Substitutions in a minibinder against a bacterial putative metal-dependent hydrolase

The starting design is a 63-residue, three-helix minibinder that meets its target, a bacterial putative metal-dependent hydrolase, mainly through helix 2, the following loop and the start of helix 3. All structures and effects on binding described here come from computation rather than experiment.

Target sequence: MSDLRYPIGKFIFDGATEKQRNQFIDDIEQAPPNLRTAVAGLSAEELDTPYRPGGWTVRQVVHHVPDSHINSYVRFKLALTEGEPTIKPYQEDRWAELGEARSAPIEVSLALLEALHKRWVLMLRSIKNEDWKRSFRHPELGLVSLEKNLALYAWHGKHHVAHITGLRTRMGW

Starting design: MSEEELYEFLVELFEEVYEEYKEEGLSKKELFGLAKFYAEQIDLTPKESEVYEKVVRRLKAER

The predicted pose of the binder on its target:
């Protein structure tokens, strides 16, 4: 149901060729400039508008993306250096309600995401073919391979950009 | 959305994920985790997460 919640559909993973992995890395590289473009020119009032009734504001989404992607970045390093390490999930809903998530200027998170993704992409492009099958253990999802995690976070950036661009279209912004 | 509307949406989401992925060789625990993953993609607020936890608790007891 509702396009507002899943504007580009739910994430689905059915394996990845080397070509597809390279595309996912490119998508991750483009997520920060795409997010910056998506929020360009929005007023404080517009930033504080929920993208769906009763949900997160655009500002919360912008602060959420680097929170989410920092966790993913760490999970890549853990899976590359340890045997199927168990990761600790975080409470996204509570992080999004922290004071800075609700009120801080979006530029701090846009800048953070840009720096993070530059470092992340360097790491991703250095991963050997055989290492893409390495996994971390998610307490709820079970084993998550690095190639699945790559595809997920290529999707995740597009997902949240679409939340924002969809809102802009609906509001005529 | 109202708490009732969110509750119904989440129950339906869990059932859809189970039906769609039941033939993928996933354990019941993994299917449940996947449904939680999808539910979290709608960016739940803490108040909405309370409804979500009720749904999770109910469906865990049933499955």
């Amino acid at each position: 149901m509702s396009d507002l919640r899943y504007p580009i559909g739910k994430f689905i993973f059915d394996g990845a060729t080397e070509k597809q992995r390279n595309q996912f890395i490119d998508d991750i590289e483009q997520a920060p400039p795409n997010l910056r473009t998506a929020v360009a020119g929005l007023s404080a009032e517009e930033l504080d508008t929920p993208y769906r009734p009763g949900g997160w504001t655009v500002r919360q989404v912008v602060h959420h993306v680097p929170d989410s992607h920092i966790n993913s970045y760490v999970r890549f390093k853990l899976a590359l250096t340890e045997g199927e390490p168990t990761i600790k999930p975080y409470q996204e809903d509570r992080w999004a309600e922290l004071g800075e998530a609700r009120s801080a200027p979006i530029e701090v998170s846009l800048a953070l995401l840009e720096a993070l993704h530059k470092r992340w992409v360097l790491m991703l492009r250095s991963i050997k073919n055989e290492d893409w099958k390495r996994s971390f253990r998610h307490p709820e999802l079970g084993l998550v391979s690095l190639e699945k995690n790559l595809a997920l976070y290529a999707w995740h950036g597009k997902h949240h950009v679409a939340h924002i661009t969809g809102l802009r279209t609906r509001m005529g912004w | 959305m109202s708490e009732e509307e969110l509750y119904e949406f989440l129950v339906e989401l869990f059932e859809e994920v189970y039906e769609e992925y039941k033939e993928e060789g996933l354990s019941k625990k993994e299917l449940f985790g996947l449904a939680k993953f999808y539910a979290e993609q709608i960016d739940l607020t803490p108040k909405e997460s309370e409804v979500y936890e009720k749904v999770v608790r109910r469906l865990k007891a049933e499955r």

Binder Phe37 rests against target Phe11, Leu141 and Leu152, while binder Ile42 lies against target Arg5 and Tyr6. Backbone hydrogen bonds tie binder residues 42 to 44 to target Tyr51, Arg52 and Trp56. Binder Lys36 and Glu48 form salt bridges with target Glu140 and Arg52, respectively. Each candidate is made from and compared with the reference, the best design so far.

1. With A39F+D43S, predicted binding drops. The candidate cannot be placed reliably on the target, so contacts offer no explanation and neither substitution can be singled out.

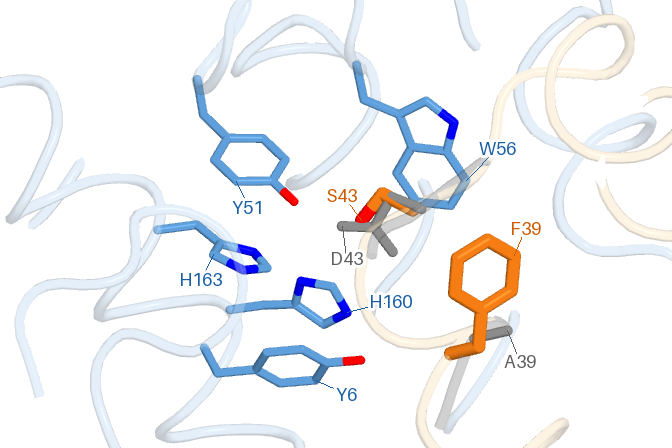
Binder substitutions A39F+D43S near target Tyr6, Tyr51 and Trp56, with old side chains gray, new ones orange and target residues blue. Each close-up shows one of several predicted models, with close polar atoms joined by dashes; the description keeps to bonds found in a majority of the models.

2. The prediction for F9Y+D43G is an improvement, and this candidate becomes the reference. Binder Tyr9 keeps the contact with target Arg5. Binder Gly43 gives up the aspartate's contacts with target Tyr51 but retains backbone hydrogen bonds to target Arg52 and Trp56. Removing a negative charge near target Glu92 may help, as may glycine's backbone freedom, although the two substitutions are not separated.

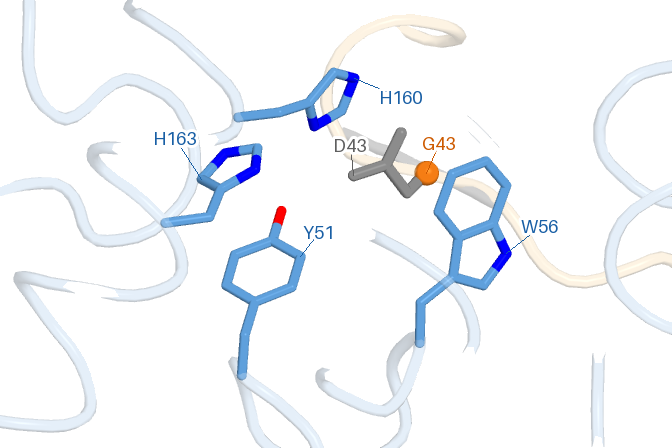
Binder substitution D43G with target Tyr51, Trp56, His160 and His163.

3. After E40R+P46V, the binder is expected to bind tighter, and both substitutions are carried forward. Binder Glu40 sits near the like-charged target Glu92, whereas its arginine replacement forms salt bridges with target Glu92 and Glu140. Binder Val46 keeps proline's contacts with target Asp93, Arg94 and Glu97 and adds a backbone hydrogen bond to the last. Charge complementarity and the backbone NH that proline lacks are both plausible contributors.

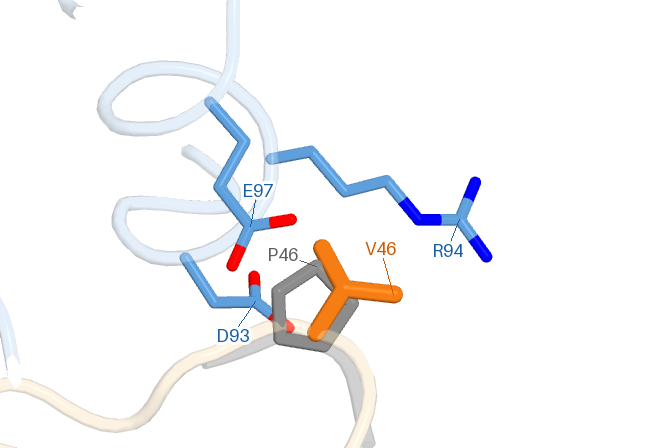
Binder substitution P46V with target Asp93, Arg94 and Glu97.

4. The computed affinity with E30Q+I42T trails that of the reference. Binder residue 30 has no lasting target contact in either form. Binder Thr42 keeps isoleucine's backbone hydrogen bonds but no longer rests against target Arg52, suggesting that a shorter, more polar side chain fills this site less well.

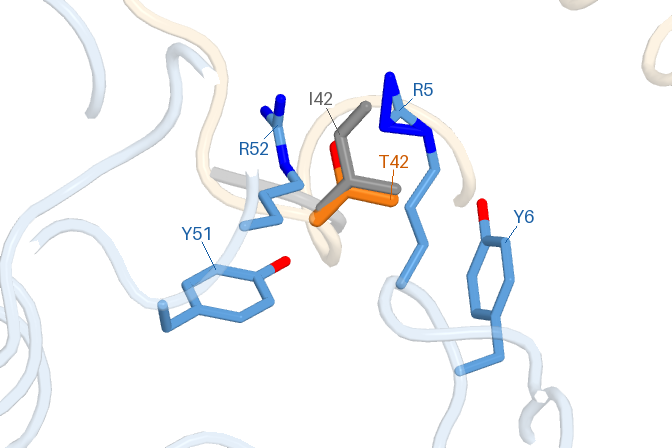
Binder substitution I42T with target Arg5, Tyr6, Tyr51 and Arg52.

5. L13A+V46I is predicted to be a large setback. Binder Leu13 lies against target Tyr6 and Lys10, which alanine does not reach. Binder Ile46 loses valine's contact with target Asp93 and its backbone hydrogen bond to target Glu97. Lost nonpolar contact at the first site, extra bulk at the second, or both could be responsible.

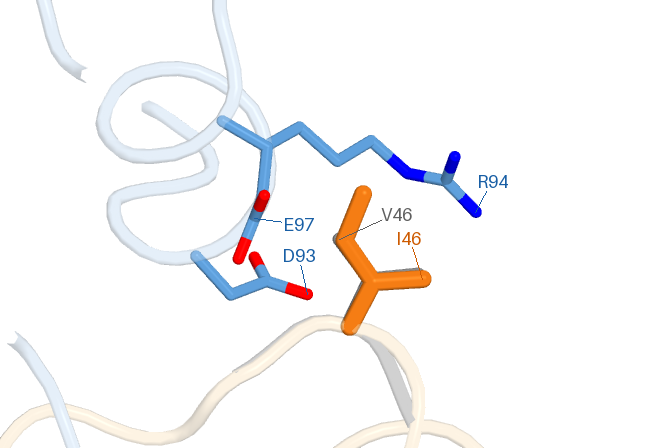
Binder substitution V46I with target Asp93, Arg94 and Glu97.

6. Carrying F37M+Y38Q, the binder is modelled to bind more readily and becomes the reference. Binder Met37 keeps the nonpolar contacts with target Leu141 and Leu152. Binder Gln38 preserves the hydrogen bonds to target Tyr6 and Phe11 while giving up the ring's packing against target Lys10 and Phe11. Binder Gln41 also settles against target His159. The flexible side chains may let helix 2 seat better than the two rings do.

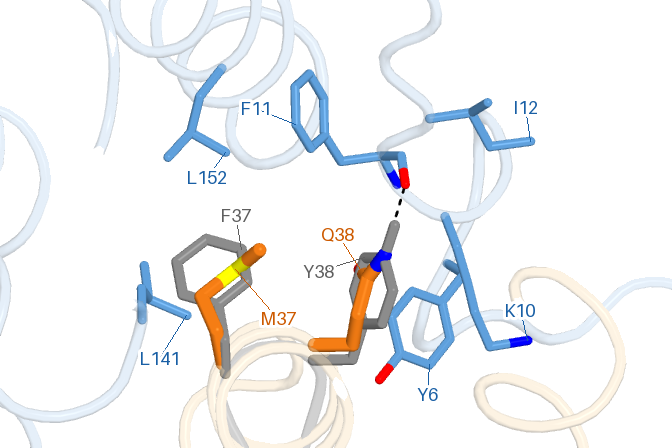
Binder substitutions F37M+Y38Q with target Tyr6, Lys10, Phe11, Leu141 and Leu152.

7. With E30Q+I42T on this new reference, predicted binding drops sharply. Binder residue 30 only grazes the target before and after, while binder Thr42 again loses the packing against target Arg52. The salt bridge from binder Arg40 to target Glu92 and the contact of binder Met37 with target Leu152 also disappear, which may explain the larger penalty.

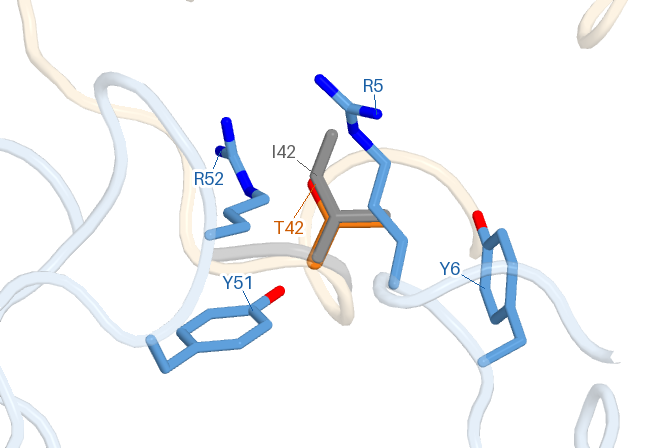
Binder substitution I42T beside target Arg5, Tyr6, Tyr51 and Arg52.

8. The prediction for Q38Y+I42T is a large setback. Binder Tyr38 regains contact with target Lys10 as binder Leu13 loses it, and binder Thr42 lacks isoleucine's packing against target Arg52. Binder Tyr21 also loses its hydrogen bond to the backbone of target Phe11, so the disturbance appears to reach helix 1.

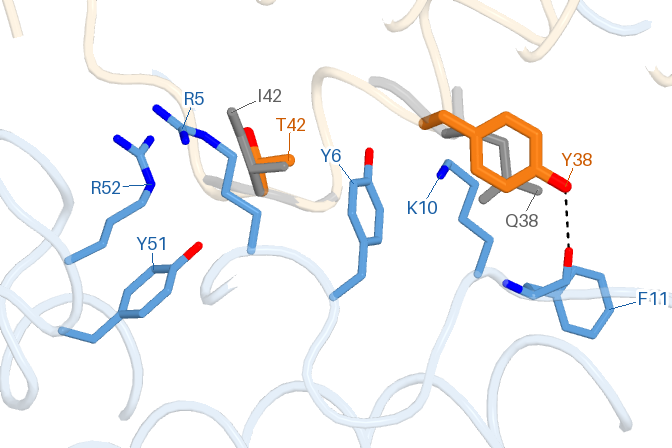
Binder substitutions Q38Y+I42T with target Arg5, Tyr6, Lys10, Phe11 and Arg52.

9. After Y7E+I42T, the binder is expected to bind more loosely. Neither residue at binder position 7 makes a persistent target contact. Binder Thr42 sheds the same packing against target Arg52, and binder Tyr9 loses the hydrogen bond it makes to target Asp3 in the reference.

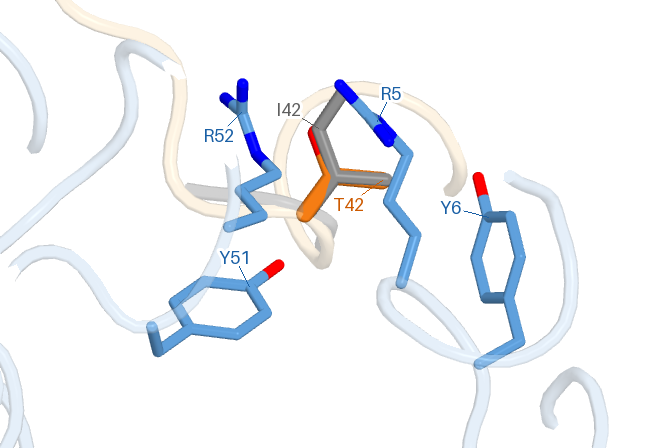
Binder substitution I42T among target Arg5, Tyr6, Tyr51 and Arg52.

10. The computed affinity with L31I+I42T falls below that of the reference. Binder residue 31 stays out of the interface, and binder Thr42 again fails to lie against target Arg52. Although I42T is never tested alone, its recurrence with different partners makes it the probable cause. Each time, binder Gly43 regains a backbone hydrogen bond to target Trp56, lost in candidate 3, without rescuing the result.

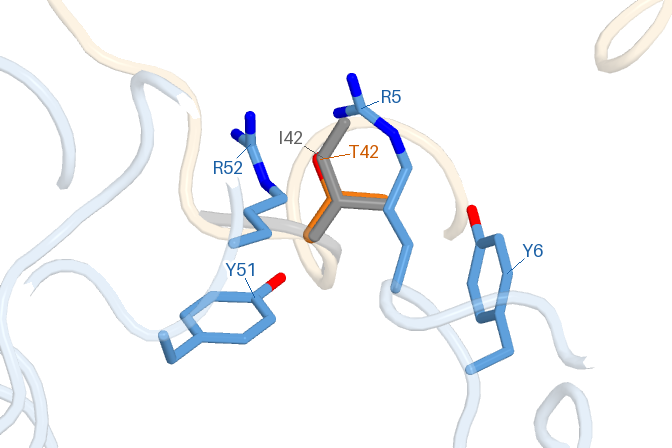
Binder substitution I42T near target Arg5, Tyr6, Tyr51 and Arg52.

11. E30Q+Q38Y is predicted to be a setback. Binder residue 30 loses only a glancing contact with target Leu141. Binder Tyr38 adds packing against target Lys10 and Phe11, but binder Leu13, Tyr21 and Met37 lose contacts with target Tyr6, Phe11 and Leu152, respectively. The ring may gain its contacts at its neighbours' expense.

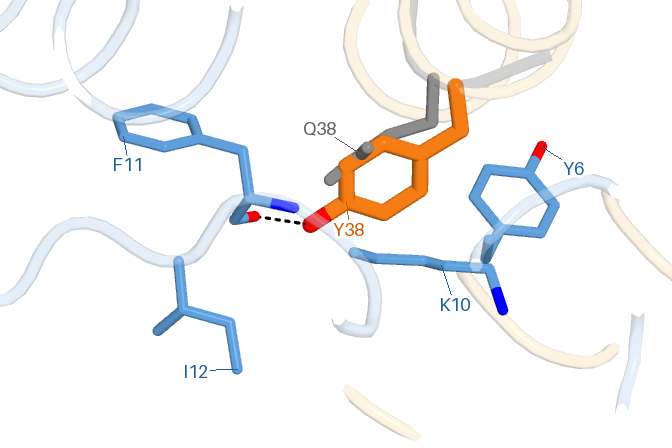
Binder substitution Q38Y with target Tyr6, Lys10, Phe11 and Ile12.

12. Carrying Y9L+E20L, the binder is modelled to bind far less readily. In the reference, binder Tyr9 engages target Asp3 and Arg5, and binder Glu20 brushes target Ile12. Leucine cannot supply tyrosine's side-chain hydrogen bond, but no dependable bound structure emerges, so the cause remains uncertain.

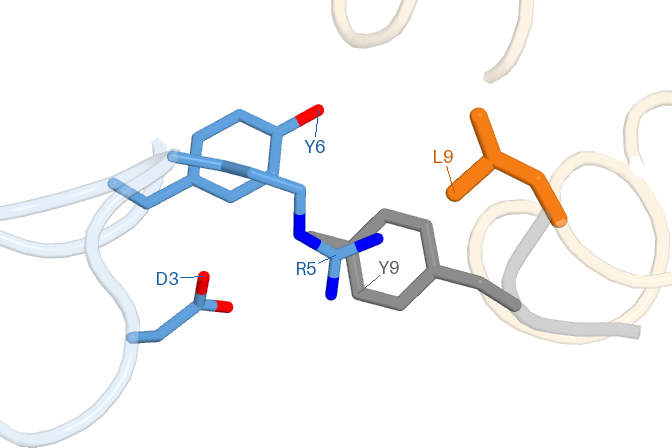
Binder substitution Y9L with target Asp3, Arg5 and Tyr6.

13. With E3D+Q38Y, predicted binding drops. Binder residue 3 has no stable target contact in either form. Binder Tyr38 again leans on target Lys10, which loses both its contact with binder Leu13 and its salt bridge with binder Glu16. This fits the idea that a ring here can interfere with helix 1.

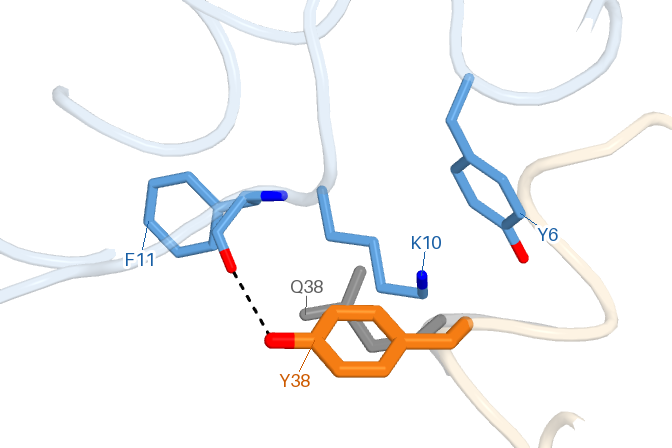
Binder substitution Q38Y with target Tyr6, Lys10 and Phe11.

14. The prediction for Q38Y+R40K is a setback. Binder Lys40 retains the positive charge but loses the salt bridges to target Glu92 and Glu140, suggesting that spanning them takes arginine's reach and broad guanidinium group. Binder Tyr38, back against target Lys10 and Phe11, also appears in other setbacks, so lysine's share is unknown.

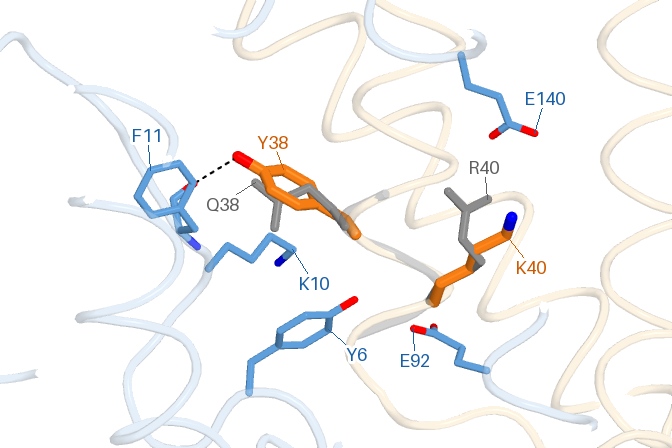
Binder substitutions Q38Y+R40K with target Lys10, Phe11, Glu92 and Glu140.

15. After M37V+Q38L, the binder is expected to bind more loosely. Binder Val37 touches target Glu140 and Leu141 but, unlike methionine, does not reach target Leu152. Binder Leu38 keeps the backbone hydrogen bond to target Tyr6 but has no polar side chain to bond with the backbone of target Phe11. Either loss could matter.

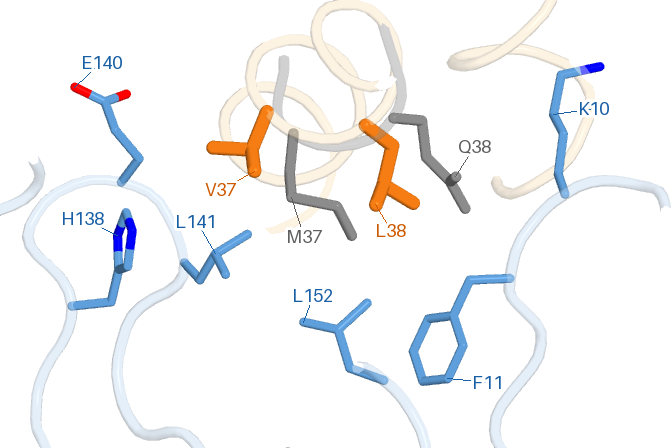
Binder substitutions M37V+Q38L with target Phe11, Glu140, Leu141 and Leu152.

16. The computed affinity with Y9F+G43M trails that of the reference by a wide margin. Binder Phe9 stays against target Arg5 but, lacking the hydroxyl, loses the hydrogen bond to target Asp3. Binder Met43 adds contacts with target Tyr51, Trp56 and His160, while binder Leu13, Tyr21 and Met37 lose contacts elsewhere. Filling the space beside the loop may shift the rest of the binder.

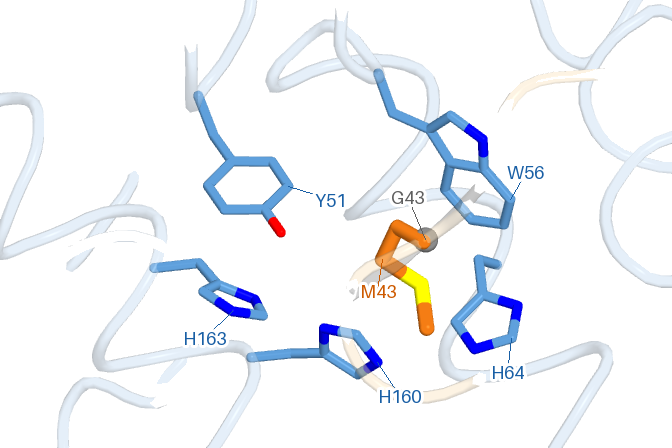
Binder substitution G43M with target Tyr51, Trp56, His64, His160 and His163.

17. Y9M+I42V is predicted to be a large setback. Binder Met9 loses target Asp3 and only skims target Arg5. Binder Val42 keeps isoleucine's packing partners but loses the backbone hydrogen bond to target Arg52. Nonpolar character alone may therefore be insufficient at these sites, although their effects cannot be separated.

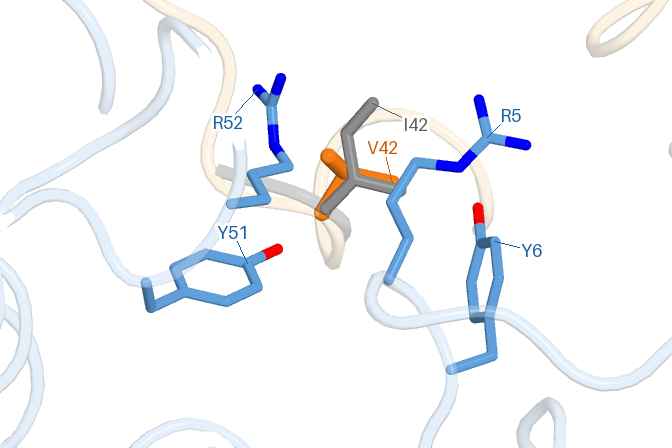
Binder substitution I42V with target Arg5, Tyr6, Tyr51 and Arg52.

18. Carrying A39L+G43M, the binder is modelled to bind far less readily. Binder residue 39 only brushes target Tyr6 in either form. Binder Met43 reaches target Trp56, His64 and His160, while binder Val46 loses its backbone hydrogen bond to target Glu97. Bulk in the loop again seems unhelpful, though the larger binder Leu39 may also contribute.

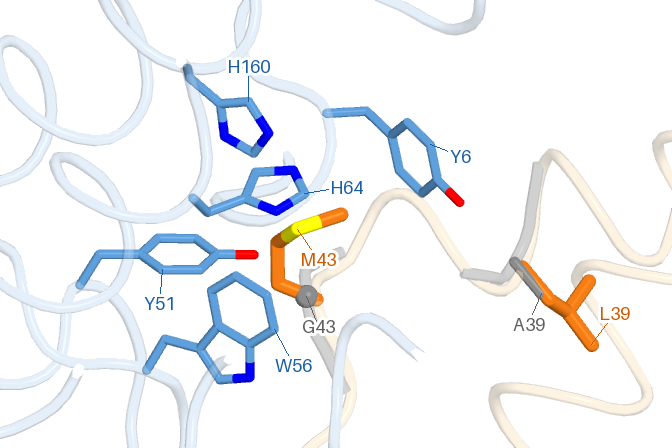
Binder substitutions A39L+G43M with target Tyr6, Trp56, His64 and His160.

The best design is candidate 6, which carries F9Y+F37M+Y38Q+E40R+D43G+P46V. It is predicted to bind far better than the starting design, and its interface is modelled with confidence.

Final design: MSEEELYEYLVELFEEVYEEYKEEGLSKKELFGLAKMQARQIGLTVKESEVYEKVVRRLKAER

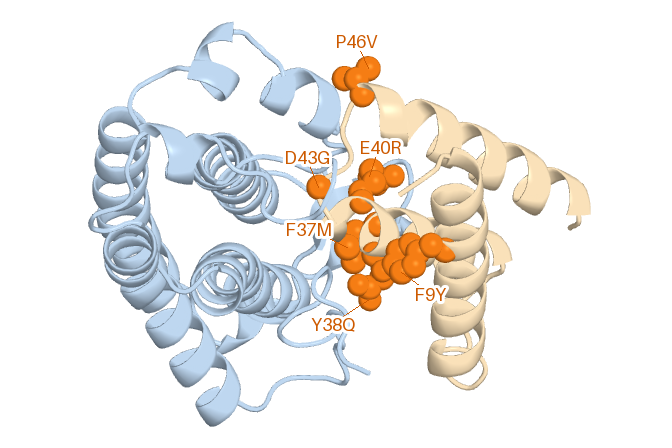
The final complex, with the target pale blue, the binder pale orange and side chains that differ from the start shown as orange spheres.

Against this target, the predictions favor a binder anchored by backbone hydrogen bonds from its residues 42 to 44 to target Tyr51, Arg52 and Trp56, with isoleucine at 42 and glycine at 43. Along binder helix 2, they favor a long, flexible nonpolar residue at 37 for target Leu141 and Leu152, and a slim hydrogen-bonding residue at 38 for the backbone of target Phe11. Arginine at binder position 40 suits the acidic target pair Glu92 and Glu140.

On the flanks, the favored binder has Tyr9 bonding to target Asp3, Leu13 covering target Tyr6 and Lys10, and Val46 against target Asp93, Arg94 and Glu97. Binder Glu16, Tyr21, Lys36, Gln41, Glu48 and Ser49 add polar contacts but are never varied.

The predictions disfavor acidic binder residues near target Glu92, shorter side chains at binder positions 13 and 42, tyrosine or leucine at 38, bulk at 39 or 43, and loss of the tyrosine at 9. Because all substitutions come in pairs, these preferences for individual positions remain inferences.